Target, an SDR family NAD(P)-dependent oxidoreductase from Gammaproteobacteria (possibly one domain of it): MTRYVLRDRVIAITGATGGLGRAAAIALRGKGAKLVLLDLDRDSLNALAIDLGGPGVAAGWVADACSLQSLEAALKHAAGHFGGIDVVIAGAGIGSPESLESMEPAAFDRVVDINLNGVWRTFRAALPYVKARQGYLLAISSMAALAFAWSSSPRASGWGVFIRRSSRRR

Starting nanobody, numbered sequentially along its chain: QVQLQESGGGLVQAGGSLRLSCAASGSTDDIVLAGWYRQAPGKQREFVAISIFEITLAAGSVKGRFTISRDNAKNTVYLQMNSLEPEDTAVYYCNVIVGAYLYWGQGTQVTVSA

Computed backbone of the complex, before any changes:
């Protein structure tokens, strides 16, 4: 719990203005982390960044988890702003508590695209920065079965390891 | 091999408290993430609380009543549940990410009687 010191670490959060993302941003700022806030709405990002202490410690970039290029551009600018990125938390996701019976196929496909493919795009875009800092790529989602983690070891050998989904045997 | 042992569940009257424990053994790697989830009969599993590094987050329905914590010396994750309501009745599951692997407990029943 106390093995990774958060003070002055640069932590990027996708979905930063949403429920879990905002809560995570507030808690991490309280531990002294600097924040890269990523979401779709510029005004919400600006408001959150100001609430968290302004651009020296928290700043927002518009990024769309559905677009790898959008994430790459945002993370490049953010890494330039803070001098690098240590941790990325993929918090961009939609909670869709609809039952299997009631969910339309297109709605399910959107949930998978955002919550799974969007996590992959986020990790892919962030990997060069996080690898350089030997940091972490983490995902949080209401779909706990899709939780992912990646940890680097020293230079050139740190990798995200495939994380088994929750698969309780019944 | 990492093994999780959950305990602390049981029957309690509404308004009461329970503390769930999830003890991890078999690894010296850092716990990056620990969480508690619950599944009520006929419902999907839902998020309760999560601990990421030094921060904690809780679902809105339990915020202020449930607190996740850790004891590094015992390599144990806790869920302190206060002001329990019948709607909190469920099987509670812990999970942890240690190294690069996600581990789940087998679950512990919590029953809150009116």
């Amino acid at each position: 719990m106390t093995r990774y010191v958060l003070r002055d670490r640069v932590i990027a959060i996708t979905g930063a203005t949403g429920g879990l993302g905002r809560a995570a941003a507030i808690a991490l700022r309280g531990k002294g982390a600097k924040l890269v806030l990523l979401d779709l709405d510029r005004d919400s990002l600006n408001a959150l960044a100001i609430d968290l202490g302004g651009p020296g410690v928290a700043a927002g970039w518009v990024a769309d988890a559905c677009s790898l290029q959008s994430l790459e551009a945002a993370l490049k600018h953010a890494a330039g702003h803070f001098g690098g990125i240590d941790v990325v938390i993929a918090g961009a996701g939609i909670g869709s508590p609809e039952s299997l019976e009631s969910m339309e196929p297109a709605a399910f496909d959107r949930v998978v695209d955002i919550n799974l493919n969007g996590v992959w795009r986020t990790f892919r875009a962030a990997l060069p920065y996080v690898k350089a800092r030997q940091g972490y790529l983490l995902a949080i989602s209401s779909m706990a079965a899709l939780a992912f983690a990646w940890s680097s070891s020293p230079r050139a050998s740190g990798w995200g390891v495939f994380i088994r989904r929750s698969s309780r045997r019944r | 091999q990492v093994q999780l042992q959950e305990s602390g569940g049981g029957l309690v009257q509404a308004g009461g408290s329970l503390r769930l424990s999830c003890a991890a053994s078999g690894s010296t790697d850092d716990i990056v993430l620990a969480g508690w989830y619950r599944q009520a009969p006929g419902k999907q599993r839902e998020f309760v609380a999560i601990s990421i590094f030094e921060i904690t987050l809780a679902a809105g329905s339990v915020k202020g009543r449930f607190t996740i914590s850790r004891d590094n010396a015992k390599n144990t994750v806790y869920l302190q549940m206060n002001s329990l309501e019948p709607e909190d009745t469920a099987v509670y599951y812990c999970n942890v990410i240690v190294g690069a692997y996600l581990y789940w407990g087998q679950g512990t029943q919590v029953t809150v009687s009116a």

The site is largely nonpolar. The target presents a helical face running from Leu20 to Lys31, and a patch where loop residues Tyr4 and Leu6 join strand residues Val87, Tyr136 and Leu138. Binder Phe53, in CDR2, rests on that patch, and Val32, in CDR1, shares its Tyr136 and Leu138 side. Binder Phe47, Glu54, Ile55 and Leu57 lie against the helix, while Ile97, in CDR3, meets target Ala149.

Every structure here, and every gain, loss or tie, is a computational estimate rather than a measurement. Each design is compared with the parent sequence, the best one up to that point.

The first design mutates Phe53 to Asn and is predicted to bind much more weakly. The ring contacts target Tyr4, Leu6, Val87, Tyr136 and Leu138, whereas with Asn no reliable binding arrangement emerges. A short, polar amide probably covers too little of this greasy surface and is costly to strip of water.

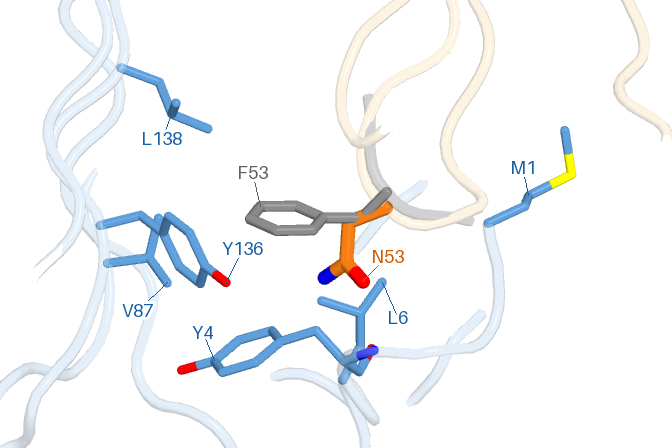
Phe53 to Asn, overlaid on the parent pose near target Tyr4, Leu6, Val87, Tyr136 and Leu138, with the old side chain gray, the new one orange and target residues blue. These views use one predicted model apiece and draw its polar contacts as dashes; the description keeps to bonds found in a majority of the models.

With Gly99 mutated to Asp in CDR3, the modelled interaction gets stronger. Neither residue keeps a steady contact with the target, so direct contacts do not explain the gain. The binder does shift, and replacing a flexible glycine may change the shape the loop prefers. Asp99 joins the parent sequence.

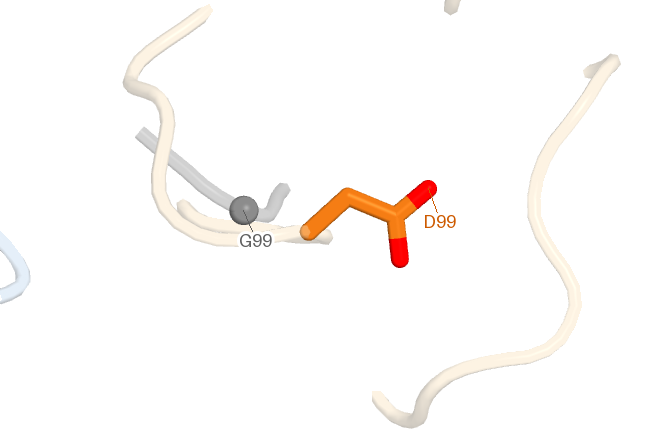
Gly99 to Asp, with no target residue near enough to draw.

Mutating Val32 to Pro in CDR1 leaves predicted binding about the same. In the current parent, Val32 touches target Tyr136, Leu138 and Phe162; proline keeps the first two as the binder moves. Another compact, nonpolar residue appears able to do the job, but offers no advantage, so Val32 stays.

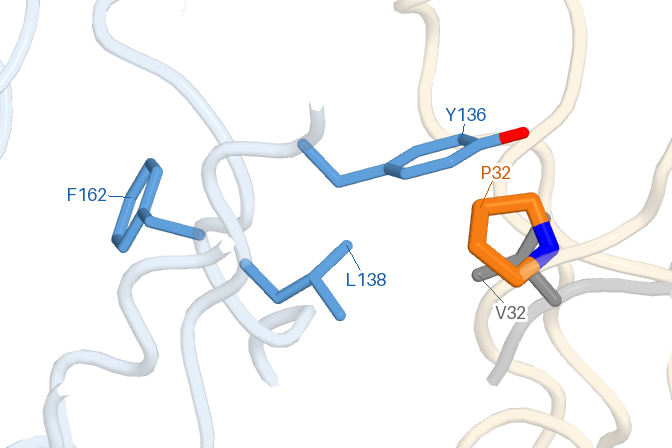
Val32 to Pro beside target Tyr136, Leu138 and Phe162.

The design with Ile97 mutated to Pro, in CDR3, is predicted to bind more tightly. Ile97 lies against target Gly160 and Phe162. Proline retains both and adds Val161, and in the shifted complex binder Leu102 also reaches target Gly160. Its ring restricts the backbone, which may hold CDR3 in a useful shape. Pro97 is carried forward.

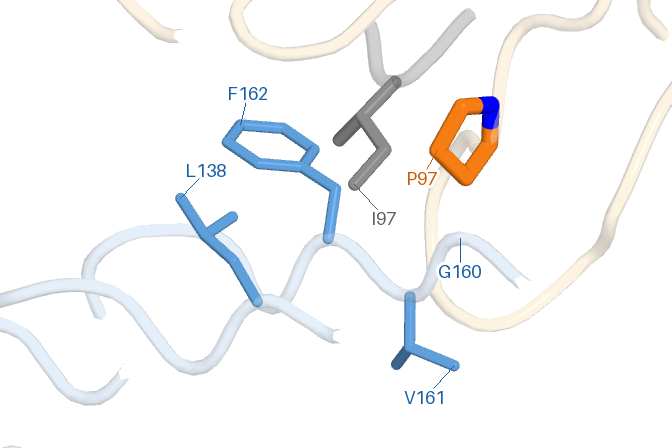
Ile97 to Pro with target Leu138, Gly160, Val161 and Phe162.

Two CDR3 mutations come together next, Val98 to Lys and Leu102 to Ser, and the modelled interaction gets stronger. Val98 only grazes target Phe162, and Lys98 has no steady partner. Position 102 trades its packing on target Gly160 for a faint touch on Ala147. As the binder moves, its Leu33 loses target Leu138 and its Pro97 loses target Phe162.

The gains are in CDR1: binder Asp30 now hydrogen bonds to target Tyr136 and, through its backbone, to Thr2, while binder Ile31 settles against target Met1. Making CDR3 more polar may favor this placement against the target's N-terminus, though the two mutations cannot be credited separately. Both enter the parent sequence.

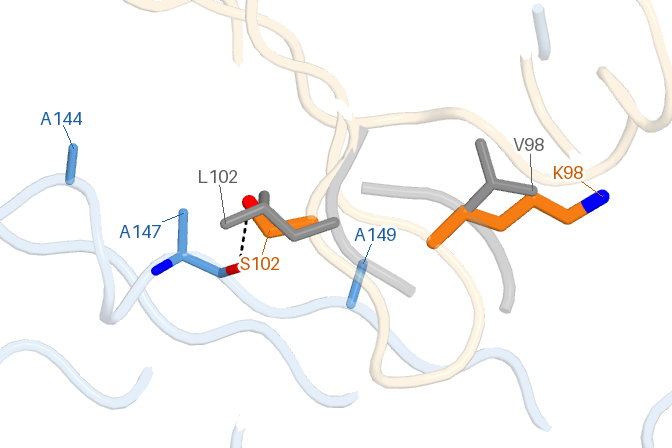
Val98 to Lys and Leu102 to Ser, with the old binder overlaid on the new pose near target Ala144, Ala147 and Ala149.

When Phe53 is mutated to Leu, the design is predicted to bind more weakly. Leucine reaches the same target residues as the ring, but the binder shifts and loses the Asp30 hydrogen bonds and the contact between its Ile31 and target Met1. Added packing by binder Glu54 and Ile55 does not compensate. The shorter, branched side chain may seat the binder in a way that pulls CDR1 out of place.

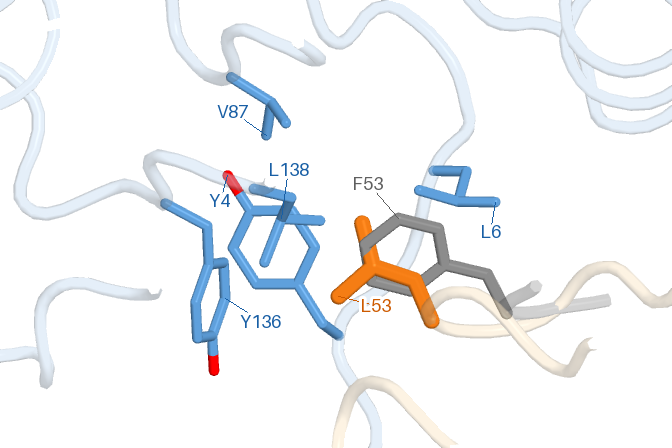
Phe53 to Leu among target Tyr4, Leu6, Val87, Tyr136 and Leu138.

Leu57 to Arg, in CDR2, makes the modelled interaction far weaker. Leucine lies on target Leu20, Ala23 and Ala24, and the arginine design has no dependable pose. Those helical side chains offer nothing to pair with a charge, and a long, strongly hydrated residue probably fits poorly against them.

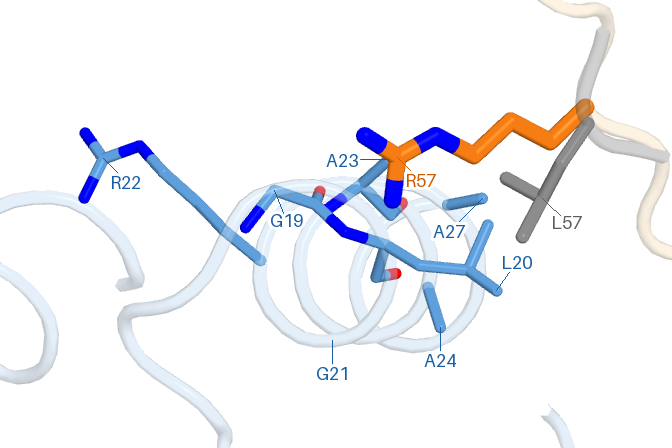
Leu57 to Arg, overlaid on the parent pose beside target Leu20, Ala23, Ala24 and Ala27.

Predicted binding is essentially unchanged by mutating Ala100 to Phe in CDR3. Alanine forms a backbone-to-backbone hydrogen bond with target Ala149. After a shift, phenylalanine lacks that bond and only brushes target Arg155. The bond therefore seems dispensable, and the ring finds little to cover. The parent sequence keeps Ala100.

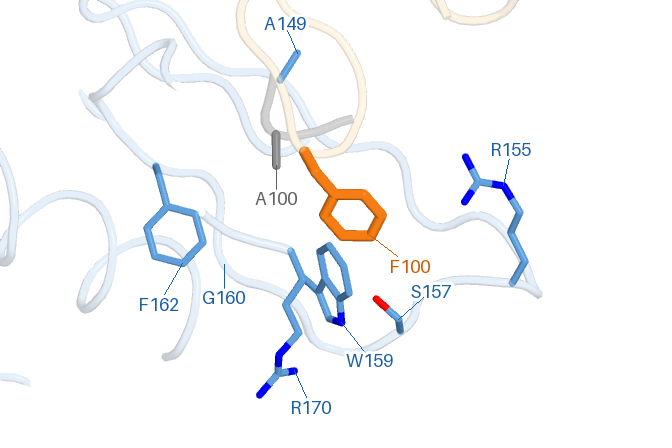
Ala100 to Phe, with nearby target residues including Ala149, Arg155, Trp159 and Phe162.

A design combining Val32 to Asn with Phe53 to Leu is predicted to bind much more weakly. Val32 packs against target Thr2, Tyr136 and Leu138, while Asn32 makes only glancing contact with Tyr136. Leu53 now misses target Tyr4 and Val87, and the Asp30 bonds are again lost. Because Leu53 alone does less damage, Asn32 appears to add to the loss, probably by putting a polar group on the nonpolar patch the two positions share.

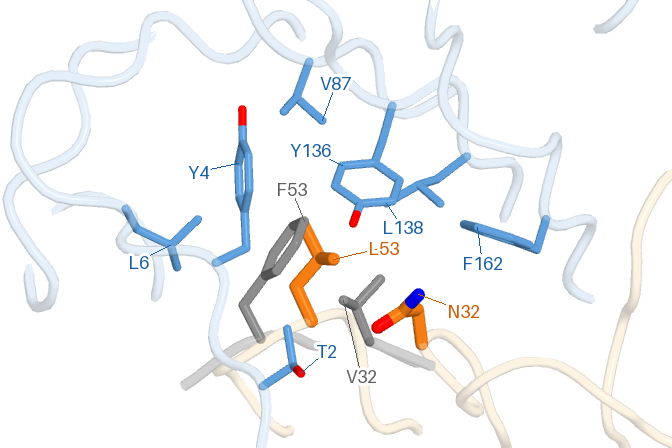
Val32 to Asn and Phe53 to Leu near target Thr2, Tyr4, Leu6, Val87, Tyr136 and Leu138.

The modelled interaction gets weaker when Glu54, in CDR2, is mutated to Tyr. Glutamate forms a salt bridge with target Arg3. Tyrosine instead lies against target Arg3, Leu6 and Lys31 and hydrogen bonds to the Leu6 backbone. The binder shifts, and its Asp30, Ile31 and Val32 lose their links to target Thr2. The new contacts seem a poor exchange for the charge pair and that CDR1 attachment.

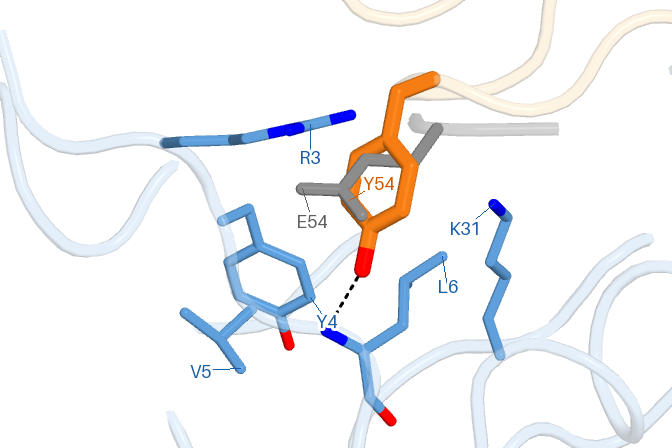
Glu54 to Tyr beside target Arg3, Leu6 and Lys31.

Mutating Phe53 to Met gives about the same predicted binding as the parent. Methionine covers target Tyr4, Leu6, Val87 and Tyr136 but not Leu138. In the adjusted complex, binder Glu54 gains contacts with target Val5 and Leu6, while binder Val32, Phe47 and Ile55 each give up some packing. Unlike with leucine, the Asp30 bonds survive, perhaps because a long, flexible side chain adapts better to the space the ring fills. Phe53 is retained.

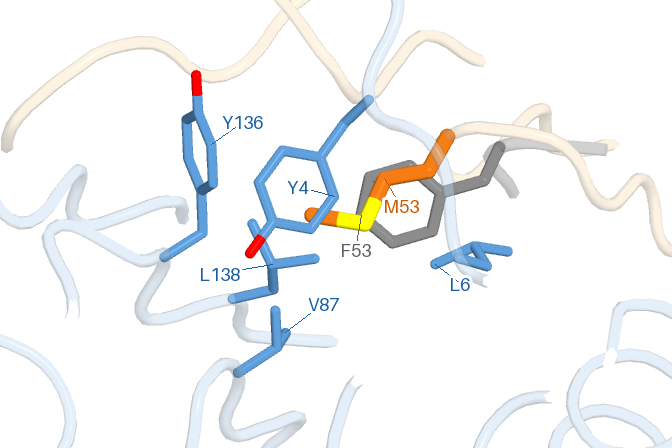
Phe53 to Met among target Tyr4, Leu6, Val87, Tyr136 and Leu138.

With Phe53 mutated to Thr, the modelled interaction gets much weaker. No convincing complex replaces the one built around the ring's contacts. Threonine, like asparagine, is short and polar, and the series suggests that this position needs both nonpolar character and enough reach to span the patch.

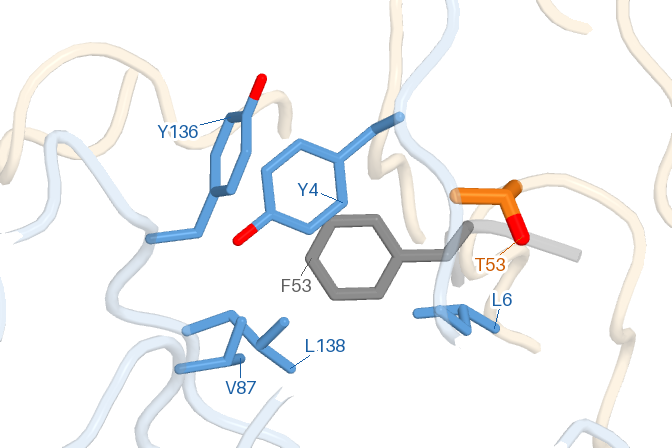
Phe53 to Thr, overlaid on the parent pose near target Tyr4, Leu6, Val87, Tyr136 and Leu138.

The CDR3 mutations Pro97 to Leu and Ala100 to Ser together give a design predicted to bind far more weakly. Pro97 has no steady contact in this parent, and leucine only grazes target Leu138. Ser100 loses the backbone bond to target Ala149, and the displaced binder also gives up the Asp30 and Ile31 hydrogen bonds. Since Phe100 loses the Ala149 bond harmlessly, removing proline's restraint on the loop is a plausible cause, but neither mutation is isolated here.

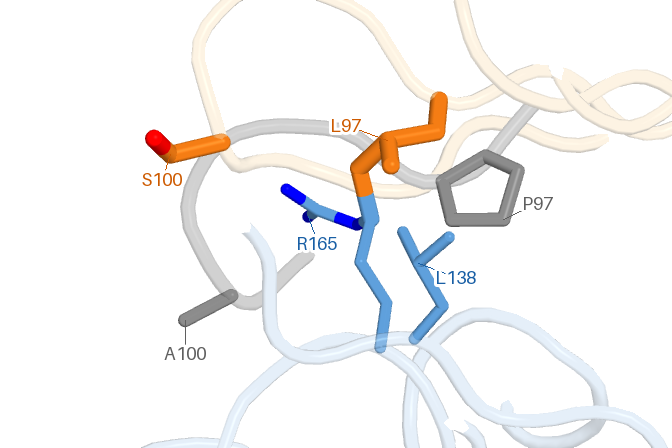
Pro97 to Leu and Ala100 to Ser, with the old binder overlaid on the new pose near target Leu138 and Arg165.

Val32 to Trp weakens the modelled interaction. The indole keeps target Tyr136 and Leu138 and reaches Ala149, but lets go of Thr2. Binder Leu33, Ile52 and Pro97 gain packing, while Asp30 loses its hydrogen bonds and Phe53 loses target Leu138. The bulky ring seems to win contacts by moving its neighbors off more valuable ones.

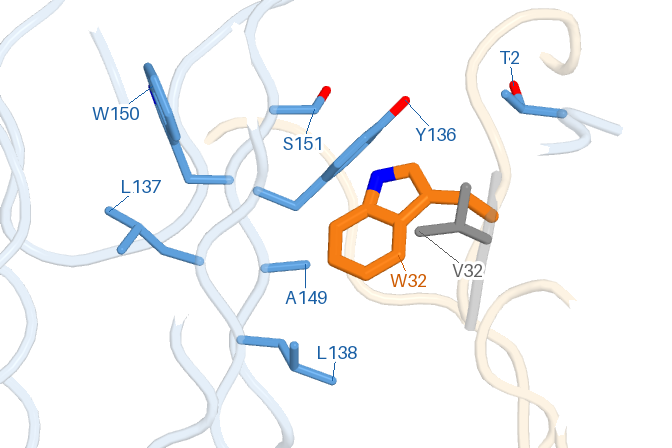
Val32 to Trp, with nearby target residues including Thr2, Tyr136, Leu138 and Ala149.

Pairing Ile31 to Val in CDR1 with Leu57 to Phe in CDR2 yields a design predicted to bind much more weakly. Val31 keeps the packing on target Met1 and the backbone bond to Thr2, and Phe57 still lies on target Leu20, Ala23 and Ala24. The unchanged partners leave the loss unexplained. A rigid ring might sit poorly on the helix, or valine might cover Met1 less well, and this design cannot tell which.

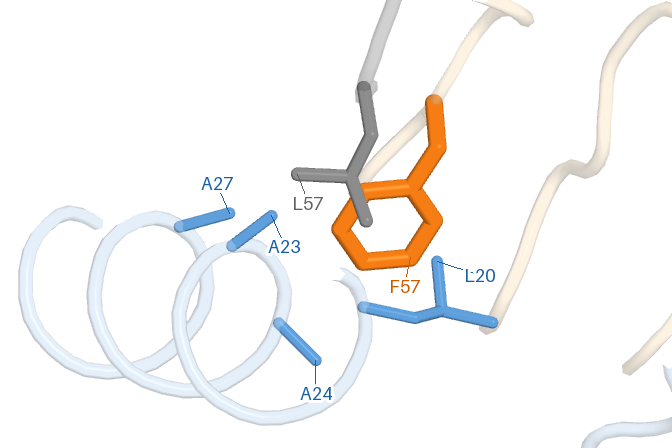
Leu57 to Phe beside target Leu20, Ala23, Ala24 and Ala27.

Mutating Tyr101 to Asn in CDR3 makes no real difference to predicted binding. Neither side chain holds a steady contact with the target, which fits a position that tolerates a change in size and chemistry. Tyr101 stays in the parent sequence.

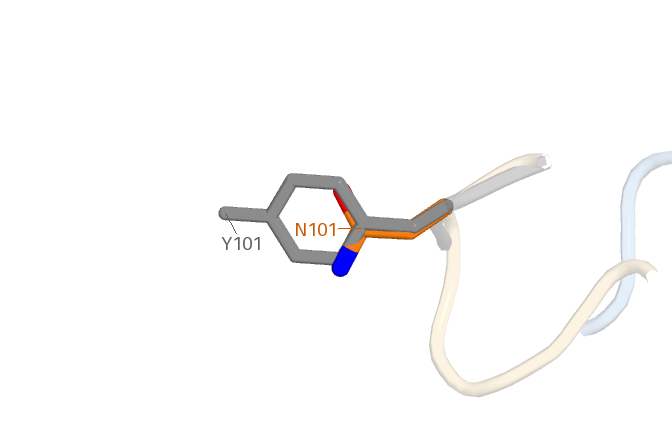
Tyr101 to Asn, with the old binder overlaid on the new pose and no target residue near enough to draw.

For Ile55 to Lys, in CDR2, the modelled interaction gets far weaker. Isoleucine nestles against target Ala27, Leu28 and Lys31, and with lysine the binder finds no trustworthy placement. The mutation probably forces a charge onto a nonpolar surface, close to the like charge of target Lys31.

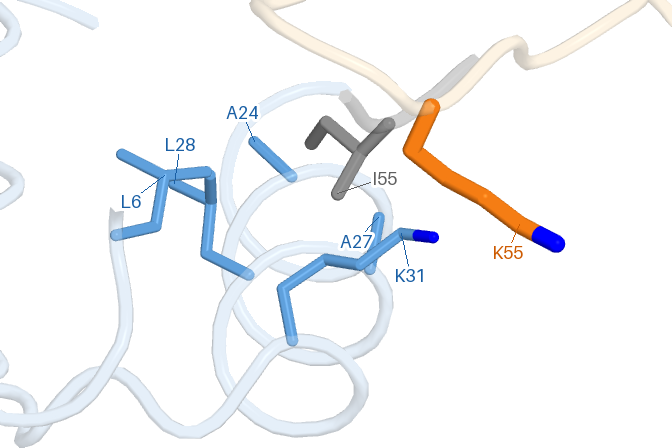
Ile55 to Lys, overlaid on the parent pose near target Leu6, Ala24, Ala27, Leu28 and Lys31.

A CDR1 design carrying Asp30 to Ser and Val32 to Tyr is predicted to bind more weakly. Ser30 preserves the backbone bond to target Thr2 but not the bond to Tyr136. Tyr32 makes its own hydrogen bond to target Tyr136, keeps Thr2 and exchanges Leu138 for Tyr4, while the shift separates binder Ile55 from target Lys31. The result is consistent with bulk being unhelpful at position 32, although losing the Asp30 carboxylate could equally be responsible.

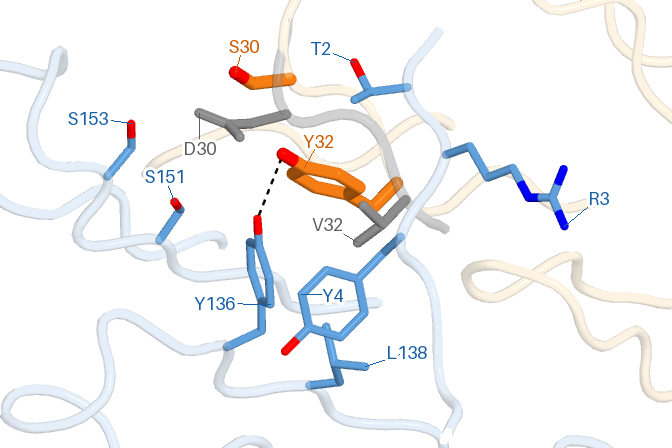
Asp30 to Ser and Val32 to Tyr near target Thr2, Tyr4, Tyr136 and Leu138.

The best design overall carries Ile97 to Pro, Val98 to Lys, Gly99 to Asp and Leu102 to Ser. It has a confidently modelled interface and is predicted to bind much more tightly than the starting nanobody.

Its sequence: QVQLQESGGGLVQAGGSLRLSCAASGSTDDIVLAGWYRQAPGKQREFVAISIFEITLAAGSVKGRFTISRDNAKNTVYLQMNSLEPEDTAVYYCNVPKDAYSYWGQGTQVTVSA

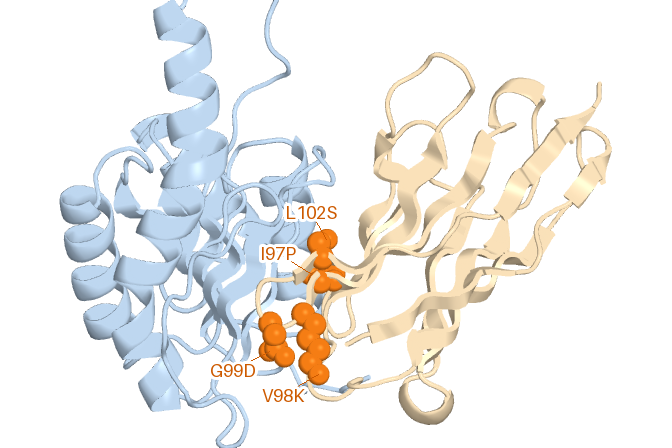
The final complex, with the target pale blue, the binder pale orange and side chains that differ from the start shown as orange spheres.

Against this target, the predictions favor a nonpolar CDR2 core. Binder position 53 needs a large hydrophobic side chain, Phe or Met, across target Tyr4, Leu6, Val87 and Tyr136; Leu does less well, and short polar residues do far worse. Ile55 and Leu57 suit the target helix, where positive charges are best avoided. Between them and Phe53, Glu54 pairs with target Arg3 and is preferred to Tyr.

In CDR1, the models favor a compact nonpolar residue at binder position 32, with Asp30 bonding to target Thr2 and Tyr136 and Ile31 lying along Met1 and Thr2. Several designs predicted to bind more weakly gain packing elsewhere while losing part of this attachment. Binder Leu33, Ile50 and Ile52 also cover target Ile140, and framework residues meet target Met1, Leu20 and Ala144, though these positions remain untested.

All the retained mutations are in CDR3, yet none makes a steady contact in the final model, so they probably act through loop shape and binder placement. The predictions favor keeping Pro97 with the polar Lys98, Asp99 and Ser102, allow some freedom at positions 100 and 101, and argue against adding bulk that moves CDR1 off the target's N-terminus.